The target is a YhcH/YjgK/YiaL family protein from Campylobacterales. Its binding site combines strands bearing aromatic and lysine side chains with neighbouring loops, one of which presents an arginine.

Target sequence: MAIITNIKYIQYFFNDSIALKYLYSVCKNGHKNQIRIFNLPLNSFKKEPITDNLFALEQNYITKSRADCFWESHKQYIDIQLHLSGIEQMEFNNINSFKISKPYDAARDLIIYEDNNYSNKIIMQKNDIAIFFPEDAHLGTAMYNKTPSNILKTVIKYPLRLWR

Starting nanobody (VHH) sequence: QVQLQESGGGLVQAGGSLRLSCAASGSDIDTYDMGWYRQAPGKQRELVAHSSVLDIIVYADSVKGRFTISRDNAKNTVYLQMNSLKPEDTAVYYCNAERDFFIVEGIDYWGQGTQVTVSS

Backbone model:
Amino acid sequence: MAIITNIKYIQYFFNDSIALKYLYSVCKNGHKNQIRIFNLPLNSFKKEPITDNLFALEQNYITKSRADCFWESHKQYIDIQLHLSGIEQMEFNNINSFKISKPYDAARDLIIYEDNNYSNKIIMQKNDIAIFFPEDAHLGTAMYNKTPSNILKTVIKYPLRLWR
Amino acid sequence: QVQLQESGGGLVQAGGSLRLSCAASGSDIDTYDMGWYRQAPGKQRELVAHSSVLDIIVYADSVKGRFTISRDNAKNTVYLQMNSLKPEDTAVYYCNAERDFFIVEGIDYWGQGTQVTVSS
């Protein structure tokens, strides 16, 4: 069940102290973790280790037309997505509402679904957090209000087996 | 753009071992899904081993327990350790780098291949 929240309130939903410290650090002006993300080249990402079991995918991209976006879910990792800059429209719903387009790719931990307009729509901005569990199909990278936006984001890939 | 060069192939007796290397240039491999594929004469190219950006590793059933894929990010190199080789492992082995992080259909890059021949 997806959690839509903000960096101010994340501790009410999530209590892993090491992961929380990382999330706070990327939001702190002048911190090396923030500086690294803000210096990412456009259309790139960096895999940043947090612990032996946790890493983040730190990302820089431009939002695109919703027609070019895809629906996805994961089985092994929970996505903890934190926006740092820009405005992105995201959508989510339970995987039971979708027809699978591409079956589970174990190597990429990825299922891709056929488009479905029966969804929950959210606008993600600076300091907003979305947590997507395996039952949460989600669509990202979409323009809000048909306006391209440069997104700076970090996504912790959190192993499901470690979630408490 | 990434460029891939395989090495380490050759002739080996059944039961032997080889280590293949795939040296990458032009981009860091830690942001790519990396794979080893093989193609025997008259057959389709098939997946042997795959290491995703998420560090999830998948092997073909025919090589599980005998082959190991690994990365050395400092050397920008991917390896395939091949143990307990069988004549049916004879093929040209190709390194592949794939990146589809922001799009459904990614762009992939292939090496030129290295021949592995296992004699009985």
């Amino acid at each position: 069940m997806a959690i839509i929240t903000n960096i101010k309130y994340i501790q009410y939903f999530f209590n892993d102290s090491i992961a929380l410290k990382y999330l706070y650090s990327v939001c702190k002006n002048g911190h090396k973790n923030q500086i690294r993300i803000f210096n990412l080249p456009l259309n790139s990402f960096k895999k940043e280790p947090i612990t032996d079991n946790l890493f983040a995918l730190e990302q820089n991209y431009i939002t695109k037309s919703r027609a070019d976006c895809f629906w996805e879910s994961h089985k092994q990792y929970i996505d903890i997505q934190l926006h740092l800059s820009g405005i992105e429209q995201m959508e989510f719903n339970n995987i039971n509402s979708f027809k699978i387009s591409k079956p589970y790719d174990a190597a990429r931990d990825l299922i891709i679904y056929e488009d479905n307009n029966y969804s929950n729509k959210i606008i993600m901005q600076k300091n907003d957090i979305a947590i997507f569990f395996p039952e949460d199909a989600h669509l990202g990278t979409a323009m809000y209000n048909k306006t391209p936006s440069n997104i700076l984001k970090t996504v912790i890939k959190y192993p499901l087996r470690l979630w408490r | 753009q990434v460029q891939l060069q395989e090495s380490g192939g050759g002739l080996v007796q059944a039961g032997g071992s080889l280590r293949l290397s795939c040296a990458a240039s032009g981009s860091d491999i830690d942001t790519y899904d990396m794979g080893w594929y093989r193609q025997a004469p008259g057959k389709q190219r098939e997946l042997v081993a795959h290491s995703s950006v998420l560090d999830i590793i998948v092997y073909a059933d025919s090589v599980k327990g005998r082959f190991t894929i690994s990365r050395d990010n400092a050397k920008n190199t991917v390896y395939l350790q091949m143990n307990s080789l069988k004549p049916e492992d004879t093929a040209v082995y190709y390194c592949n780098a794939e990146r589809d992080f922001f799009i459904v259909e990614g762009i992939d890059y292939w090496g030129q291949g290295t021949q592995v021949t296992v004699s009985s």

Residues are numbered sequentially along each chain, not by an antibody scheme. Every structure and every effect on binding comes from computation rather than experiment. Each design is compared with its parent, the best design so far, and its substitutions are carried forward only if it improves on that parent.

## Design 1: Position 52

The predicted effect of changing serine 52 to tyrosine is negative. In the parent, this CDR2 serine hydrogen-bonds to the backbone of target Ala107. The variant has no reliable pose, so crowding by the ring is only an inference.

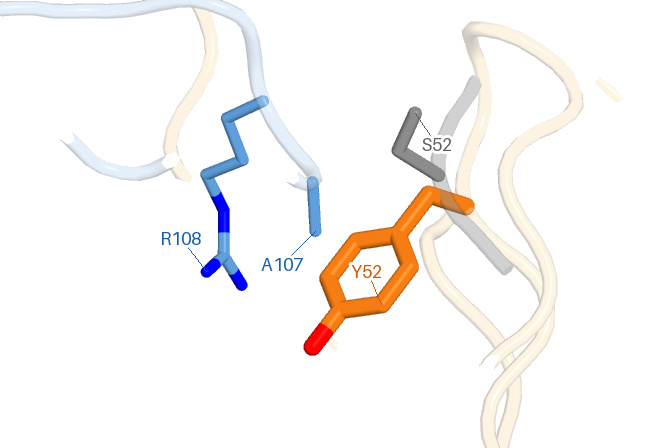
Serine 52 to tyrosine beside target Ala107 and Arg108, with the old side chain gray, the new one orange and target residues blue. Here and below, any dashes link polar atoms that lie close in one sampled model; a bond that most other predictions lack is treated as absent in the text.

## Design 2: Position 50

Changing histidine 50 to tryptophan is a large predicted setback. The CDR2 histidine rests against target Ala107. The double ring may be too bulky here, although the new complex cannot be modelled with confidence.

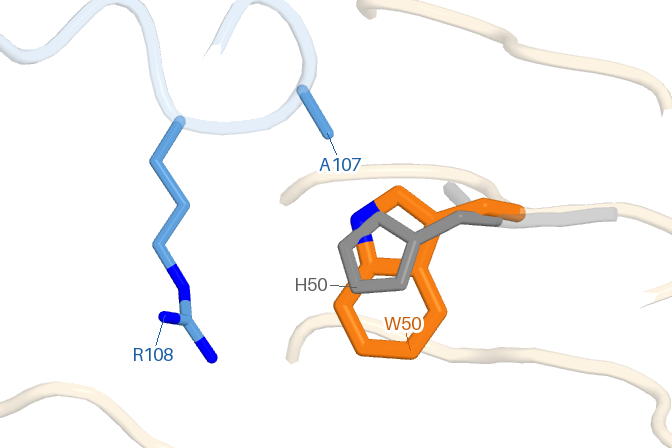
Histidine 50 to tryptophan, with target Ala107 and Arg108.

## Design 3: Position 33

The aspartate 33 to proline substitution seems to hurt predicted binding badly. Proline cannot keep this CDR1 residue's salt bridge to target Arg108, and it may also distort the backbone. No dependable pose separates these explanations.

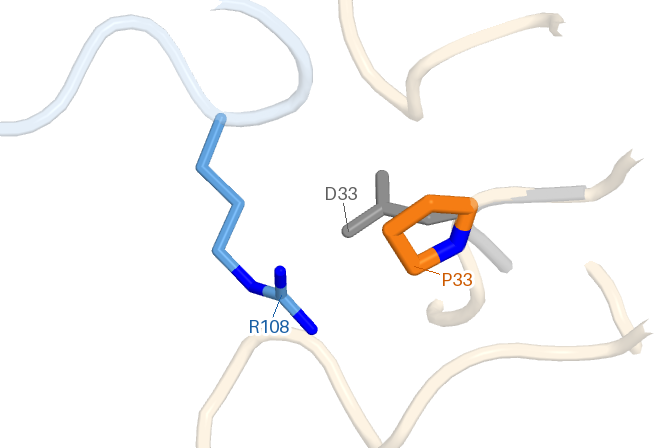
Aspartate 33 to proline, with target Arg108.

## Design 4: Position 54

Changing leucine 54 to phenylalanine is expected to make binding much weaker. The CDR2 leucine nestles against target Phe55, Tyr77 and Lys157, and its backbone hydrogen-bonds to Tyr77. A rigid ring may fit less well, but its placement is uncertain.

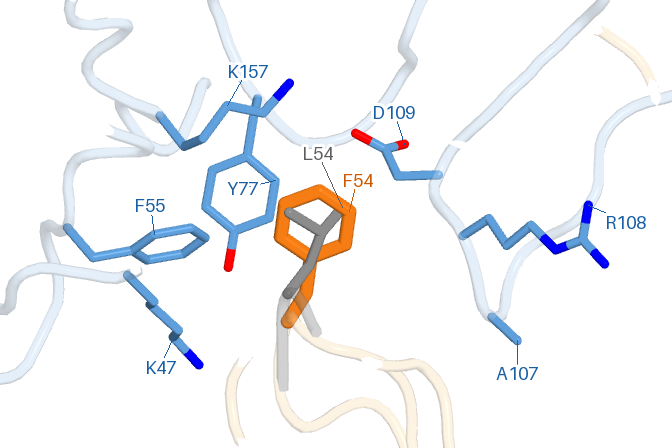
Leucine 54 to phenylalanine, with target residues including Phe55, Tyr77 and Lys157.

## Design 5: Positions 31 and 99

Given threonine 31 to tryptophan and arginine 99 to methionine, the model expects greatly diminished binding. Both original residues, in CDR1 and CDR3 respectively, lie against target Phe45. No trustworthy pose emerges, and neither substitution can be blamed alone.

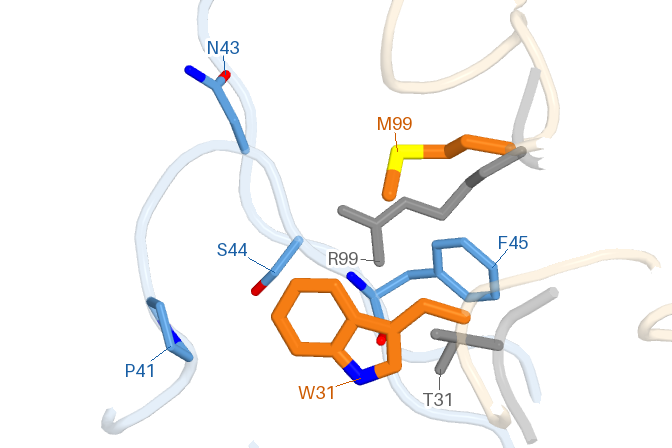
Threonine 31 to tryptophan and arginine 99 to methionine, with target Pro41, Asn43, Ser44 and Phe45.

## Design 6: Position 56

Bearing the isoleucine 56 to histidine substitution, the binder is predicted to bind less strongly. The CDR2 isoleucine contacts target Tyr77, Ala107 and Asp109. A polar ring may replace that packing poorly, though the variant's pose is unresolved.

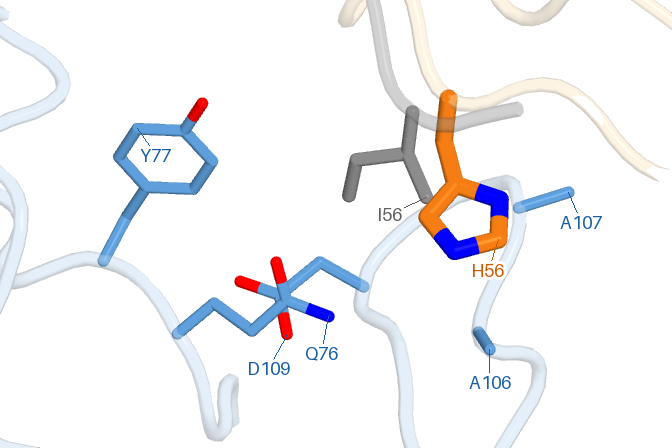
Isoleucine 56 to histidine, with target residues including Tyr77, Ala107 and Asp109.

## Design 7: Position 100

The computed effect of changing aspartate 100 to arginine is strongly positive. This CDR3 position gives up a salt bridge to target Arg108 and instead lies against it, despite their like charges.

Nearby, binder Arg99 gains a hydrogen bond to the backbone of target Asn43. Binder Phe101 trades target Leu57 for Asn43 and Ser44, while binder Phe102 leaves target Phe45. These rearranged contacts may outweigh the repulsion. This design becomes the parent.

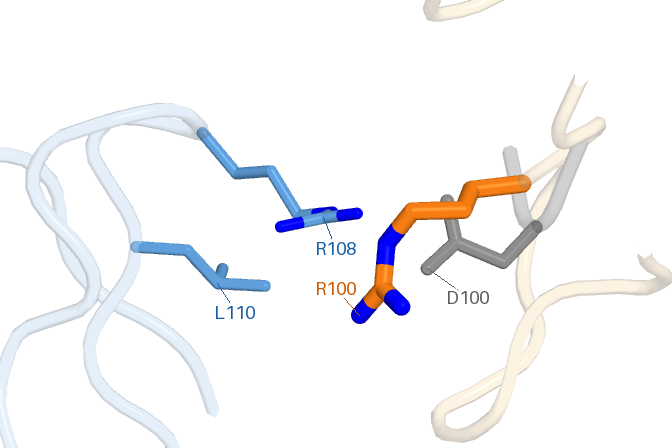
Aspartate 100 to arginine, with target Arg108 and Leu110.

## Design 8: Positions 53 and 101

Changing valine 53 to tryptophan and phenylalanine 101 to asparagine is a predicted setback. In CDR2, Trp53 keeps the backbone hydrogen bond to target Lys47 but exchanges target Phe45 for Phe55 and Lys157. Asn101 only grazes target Phe70 and Leu110, whereas the phenylalanine covers Asn43, Ser44, Phe45, Gln59 and Tyr61.

The pose shifts, and binder Leu54 loses its hydrogen bond to target Tyr77. Lost aromatic packing is a plausible cause, but neither substitution is tested alone.

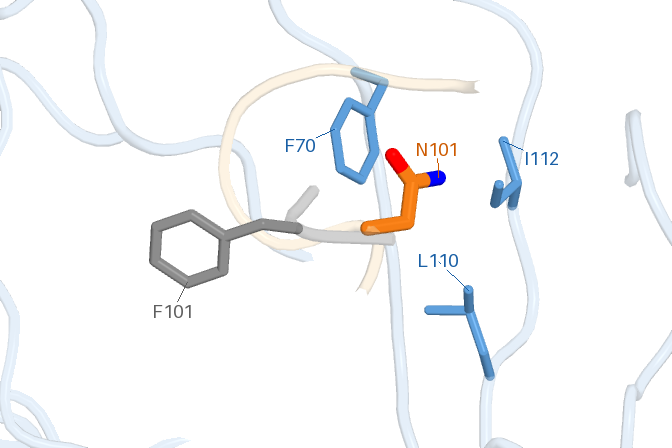
Phenylalanine 101 to asparagine, with the old binder laid onto the new pose beside target Phe70, Leu110 and Ile112.

## Design 9: Position 100

The arginine 100 to leucine substitution seems to hurt modelled binding. Leucine still touches target Arg108 and removes the like charge, but binder Phe101 loses target Asn43, and binder Phe102 trades target Thr141 for Asn43. Arginine may therefore matter through the arrangement of the surrounding loop.

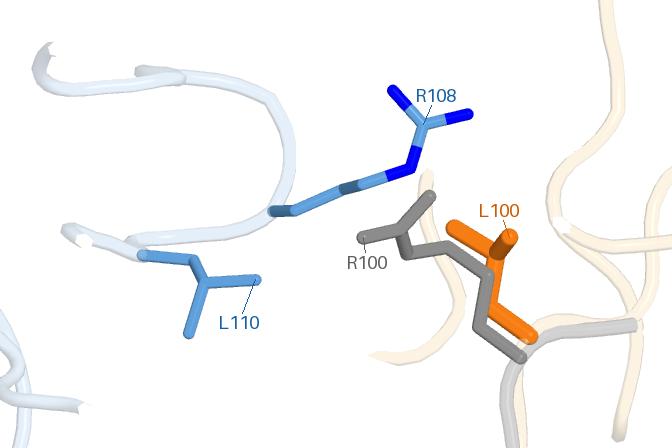
Arginine 100 to leucine, with target Arg108 and Leu110.

## Design 10: Positions 52 and 55

Changing serine 52 to glycine and aspartate 55 to asparagine is expected to strengthen binding. Gly52 loses the hydrogen bond to target Ala107 and only brushes Lys47. At position 55, a hydrogen bond replaces the salt bridge to that target lysine.

Some packing elsewhere also disappears, so the contacts do not explain the gain. Both CDR2 substitutions pass into the new parent, their separate contributions unknown.

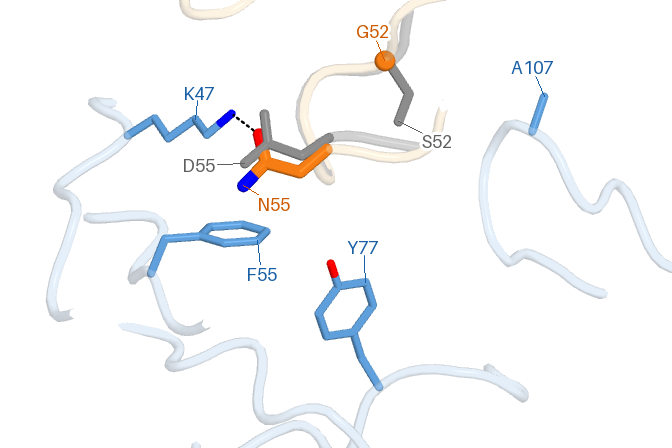
Serine 52 to glycine and aspartate 55 to asparagine, with target Lys47, Phe55, Tyr77 and Ala107.

## Design 11: Position 54

Given leucine 54 to phenylalanine in this newer parent, the model expects diminished binding. Phenylalanine keeps the leucine's contacts and adds target Leu57, Arg108 and Asp109, while binder Phe101 loses target Tyr61. Touching more of the target need not mean fitting it better.

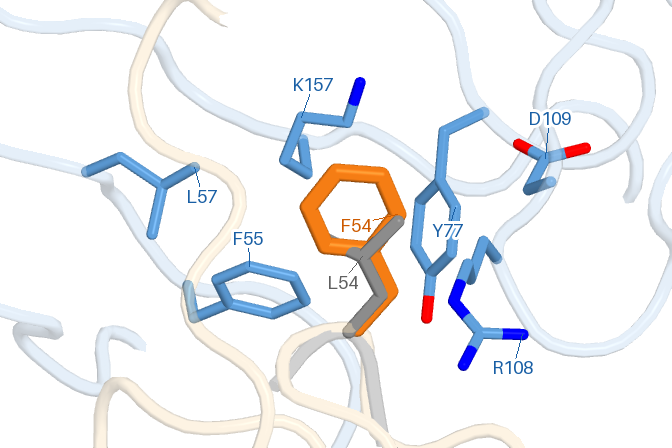
Leucine 54 to phenylalanine, with target Phe55, Leu57, Tyr77, Arg108, Asp109 and Lys157.

## Design 12: Position 56

Bearing the isoleucine 56 to valine substitution, the binder is predicted to bind far less strongly. Either residue touches target Ala107. The losses appear in CDR3, where Val104 leaves target Lys102 and Ile112, and Glu105 loses its salt bridge to that lysine. The shorter side chain may alter how the whole binder sits.

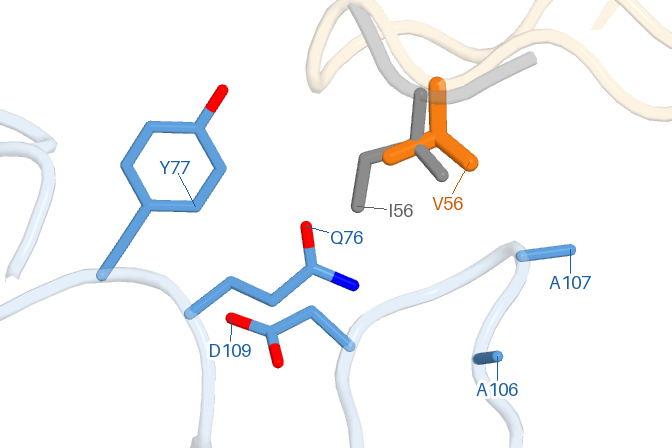
Isoleucine 56 to valine, with target residues including Gln76, Tyr77 and Ala107.

## Design 13: Position 58

The predicted effect of changing valine 58 to methionine is neutral. The longer CDR2 side chain reaches target Ala106 as well as Ala107 without evident benefit, so valine stays.

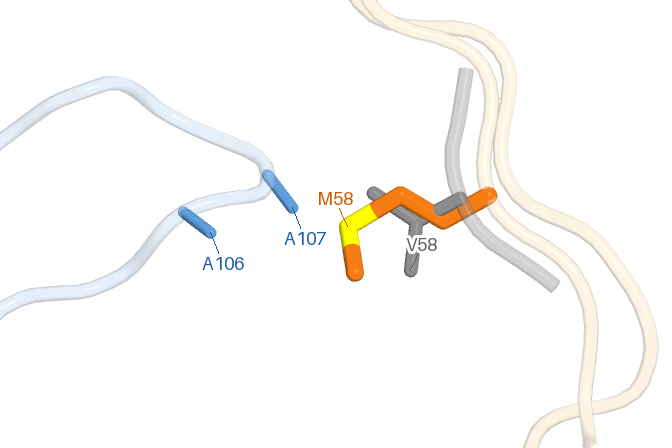
Valine 58 to methionine, with target Ala106 and Ala107.

## Design 14: Position 30

Changing aspartate 30 to glutamate is computed to be a neutral step. The CDR1 aspartate scarcely reaches target Lys47. Glutamate lies against it but forms no salt bridge, which may explain the lack of gain.

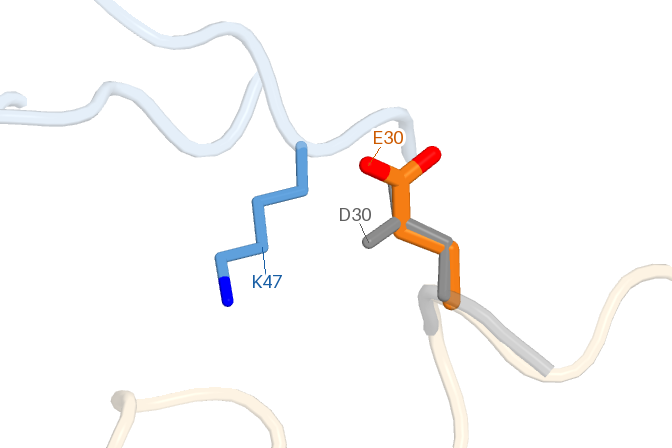
Aspartate 30 to glutamate, with target Lys47.

## Design 15: Position 102

The phenylalanine 102 to leucine substitution seems to help predicted binding. This CDR3 position keeps its packing against target Tyr61 and Thr141 and its backbone hydrogen bond to Lys64, while binder Val104 loses target Ile112. The ring appears dispensable, though the contacts do not reveal why leucine does better. This design becomes the parent.

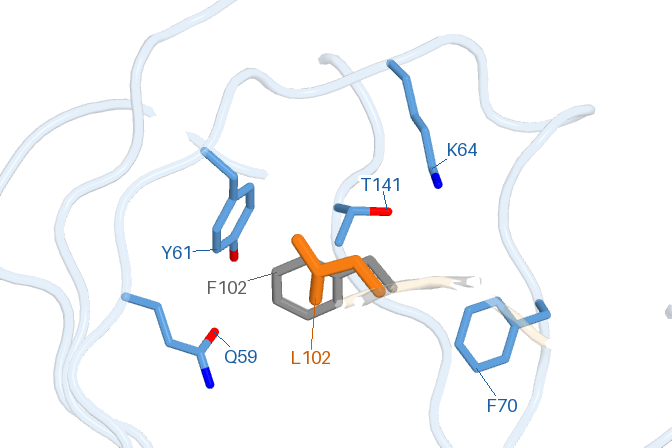
Phenylalanine 102 to leucine, with target residues including Tyr61, Lys64 and Thr141.

## Design 16: Position 50

Changing histidine 50 to tyrosine is expected to make binding neither stronger nor weaker. Both residues touch target Ala107 and hydrogen-bond to its backbone. Binder Tyr50 and Arg100 gain packing against target Arg108, but binder Asp33 loses its salt bridge there, perhaps cancelling the benefit.

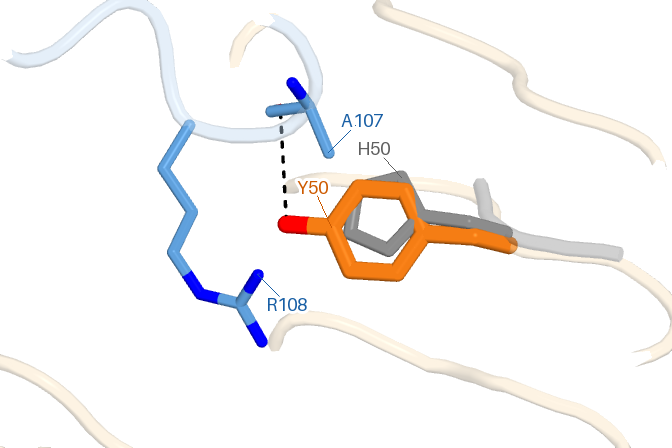
Histidine 50 to tyrosine, with target Ala107 and Arg108.

## Design 17: Positions 55 and 99

Given asparagine 55 to aspartate and arginine 99 to tyrosine, the model expects essentially unaltered binding. Asp55 restores the salt bridge to target Lys47, while Tyr99 trades the hydrogen bond to target Asn43 for packing against Phe45. The substitutions could each be neutral or could offset one another, and neither is kept.

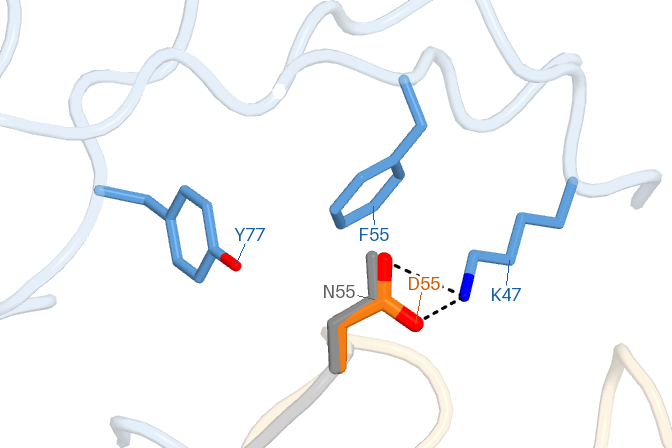
Asparagine 55 to aspartate, with target Lys47, Phe55 and Tyr77.

## What the predictions favor

Design 15 is the best overall, with predicted binding far better than at the start. It carries serine 52 to glycine, aspartate 55 to asparagine, aspartate 100 to arginine and phenylalanine 102 to leucine, and its interface is modelled with confidence.

Final sequence: QVQLQESGGGLVQAGGSLRLSCAASGSDIDTYDMGWYRQAPGKQRELVAHSGVLNIIVYADSVKGRFTISRDNAKNTVYLQMNSLKPEDTAVYYCNAERRFLIVEGIDYWGQGTQVTVSS

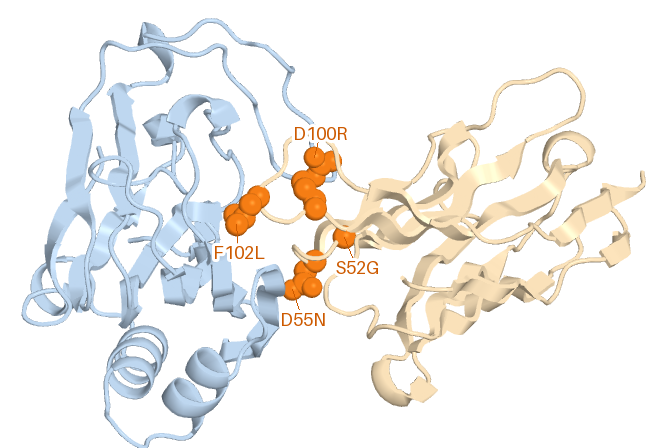
The final complex, with the target pale blue, the binder pale orange and side chains that differ from the start as orange spheres.

CDR2 and CDR3 carry most of the modelled interface. In CDR2, the predictions favor aliphatic side chains of particular sizes: Leu54 against target Phe55, Tyr77 and Lys157, and Ile56 against target Gln76, Tyr77 and Ala107. Gly52 and Asn55 are favored as a pair, and position 50 accepts histidine or tyrosine.

In CDR3, they favor arginine over aspartate or leucine at 100, and leucine over phenylalanine at 102. The best design also keeps aromatic Phe101 across the target's strands, along with acidic Asp33 and Glu98 at target Arg108 and Glu105 at target Lys102.

The predictions disfavor proline at binder position 33, tryptophan at 50, tyrosine at 52, phenylalanine at 54, and histidine or valine at 56, as well as Trp31 with Met99 and Trp53 with Asn101. Overall, they favor preserving the fit of both loops over adding bulk merely to reach more of the target.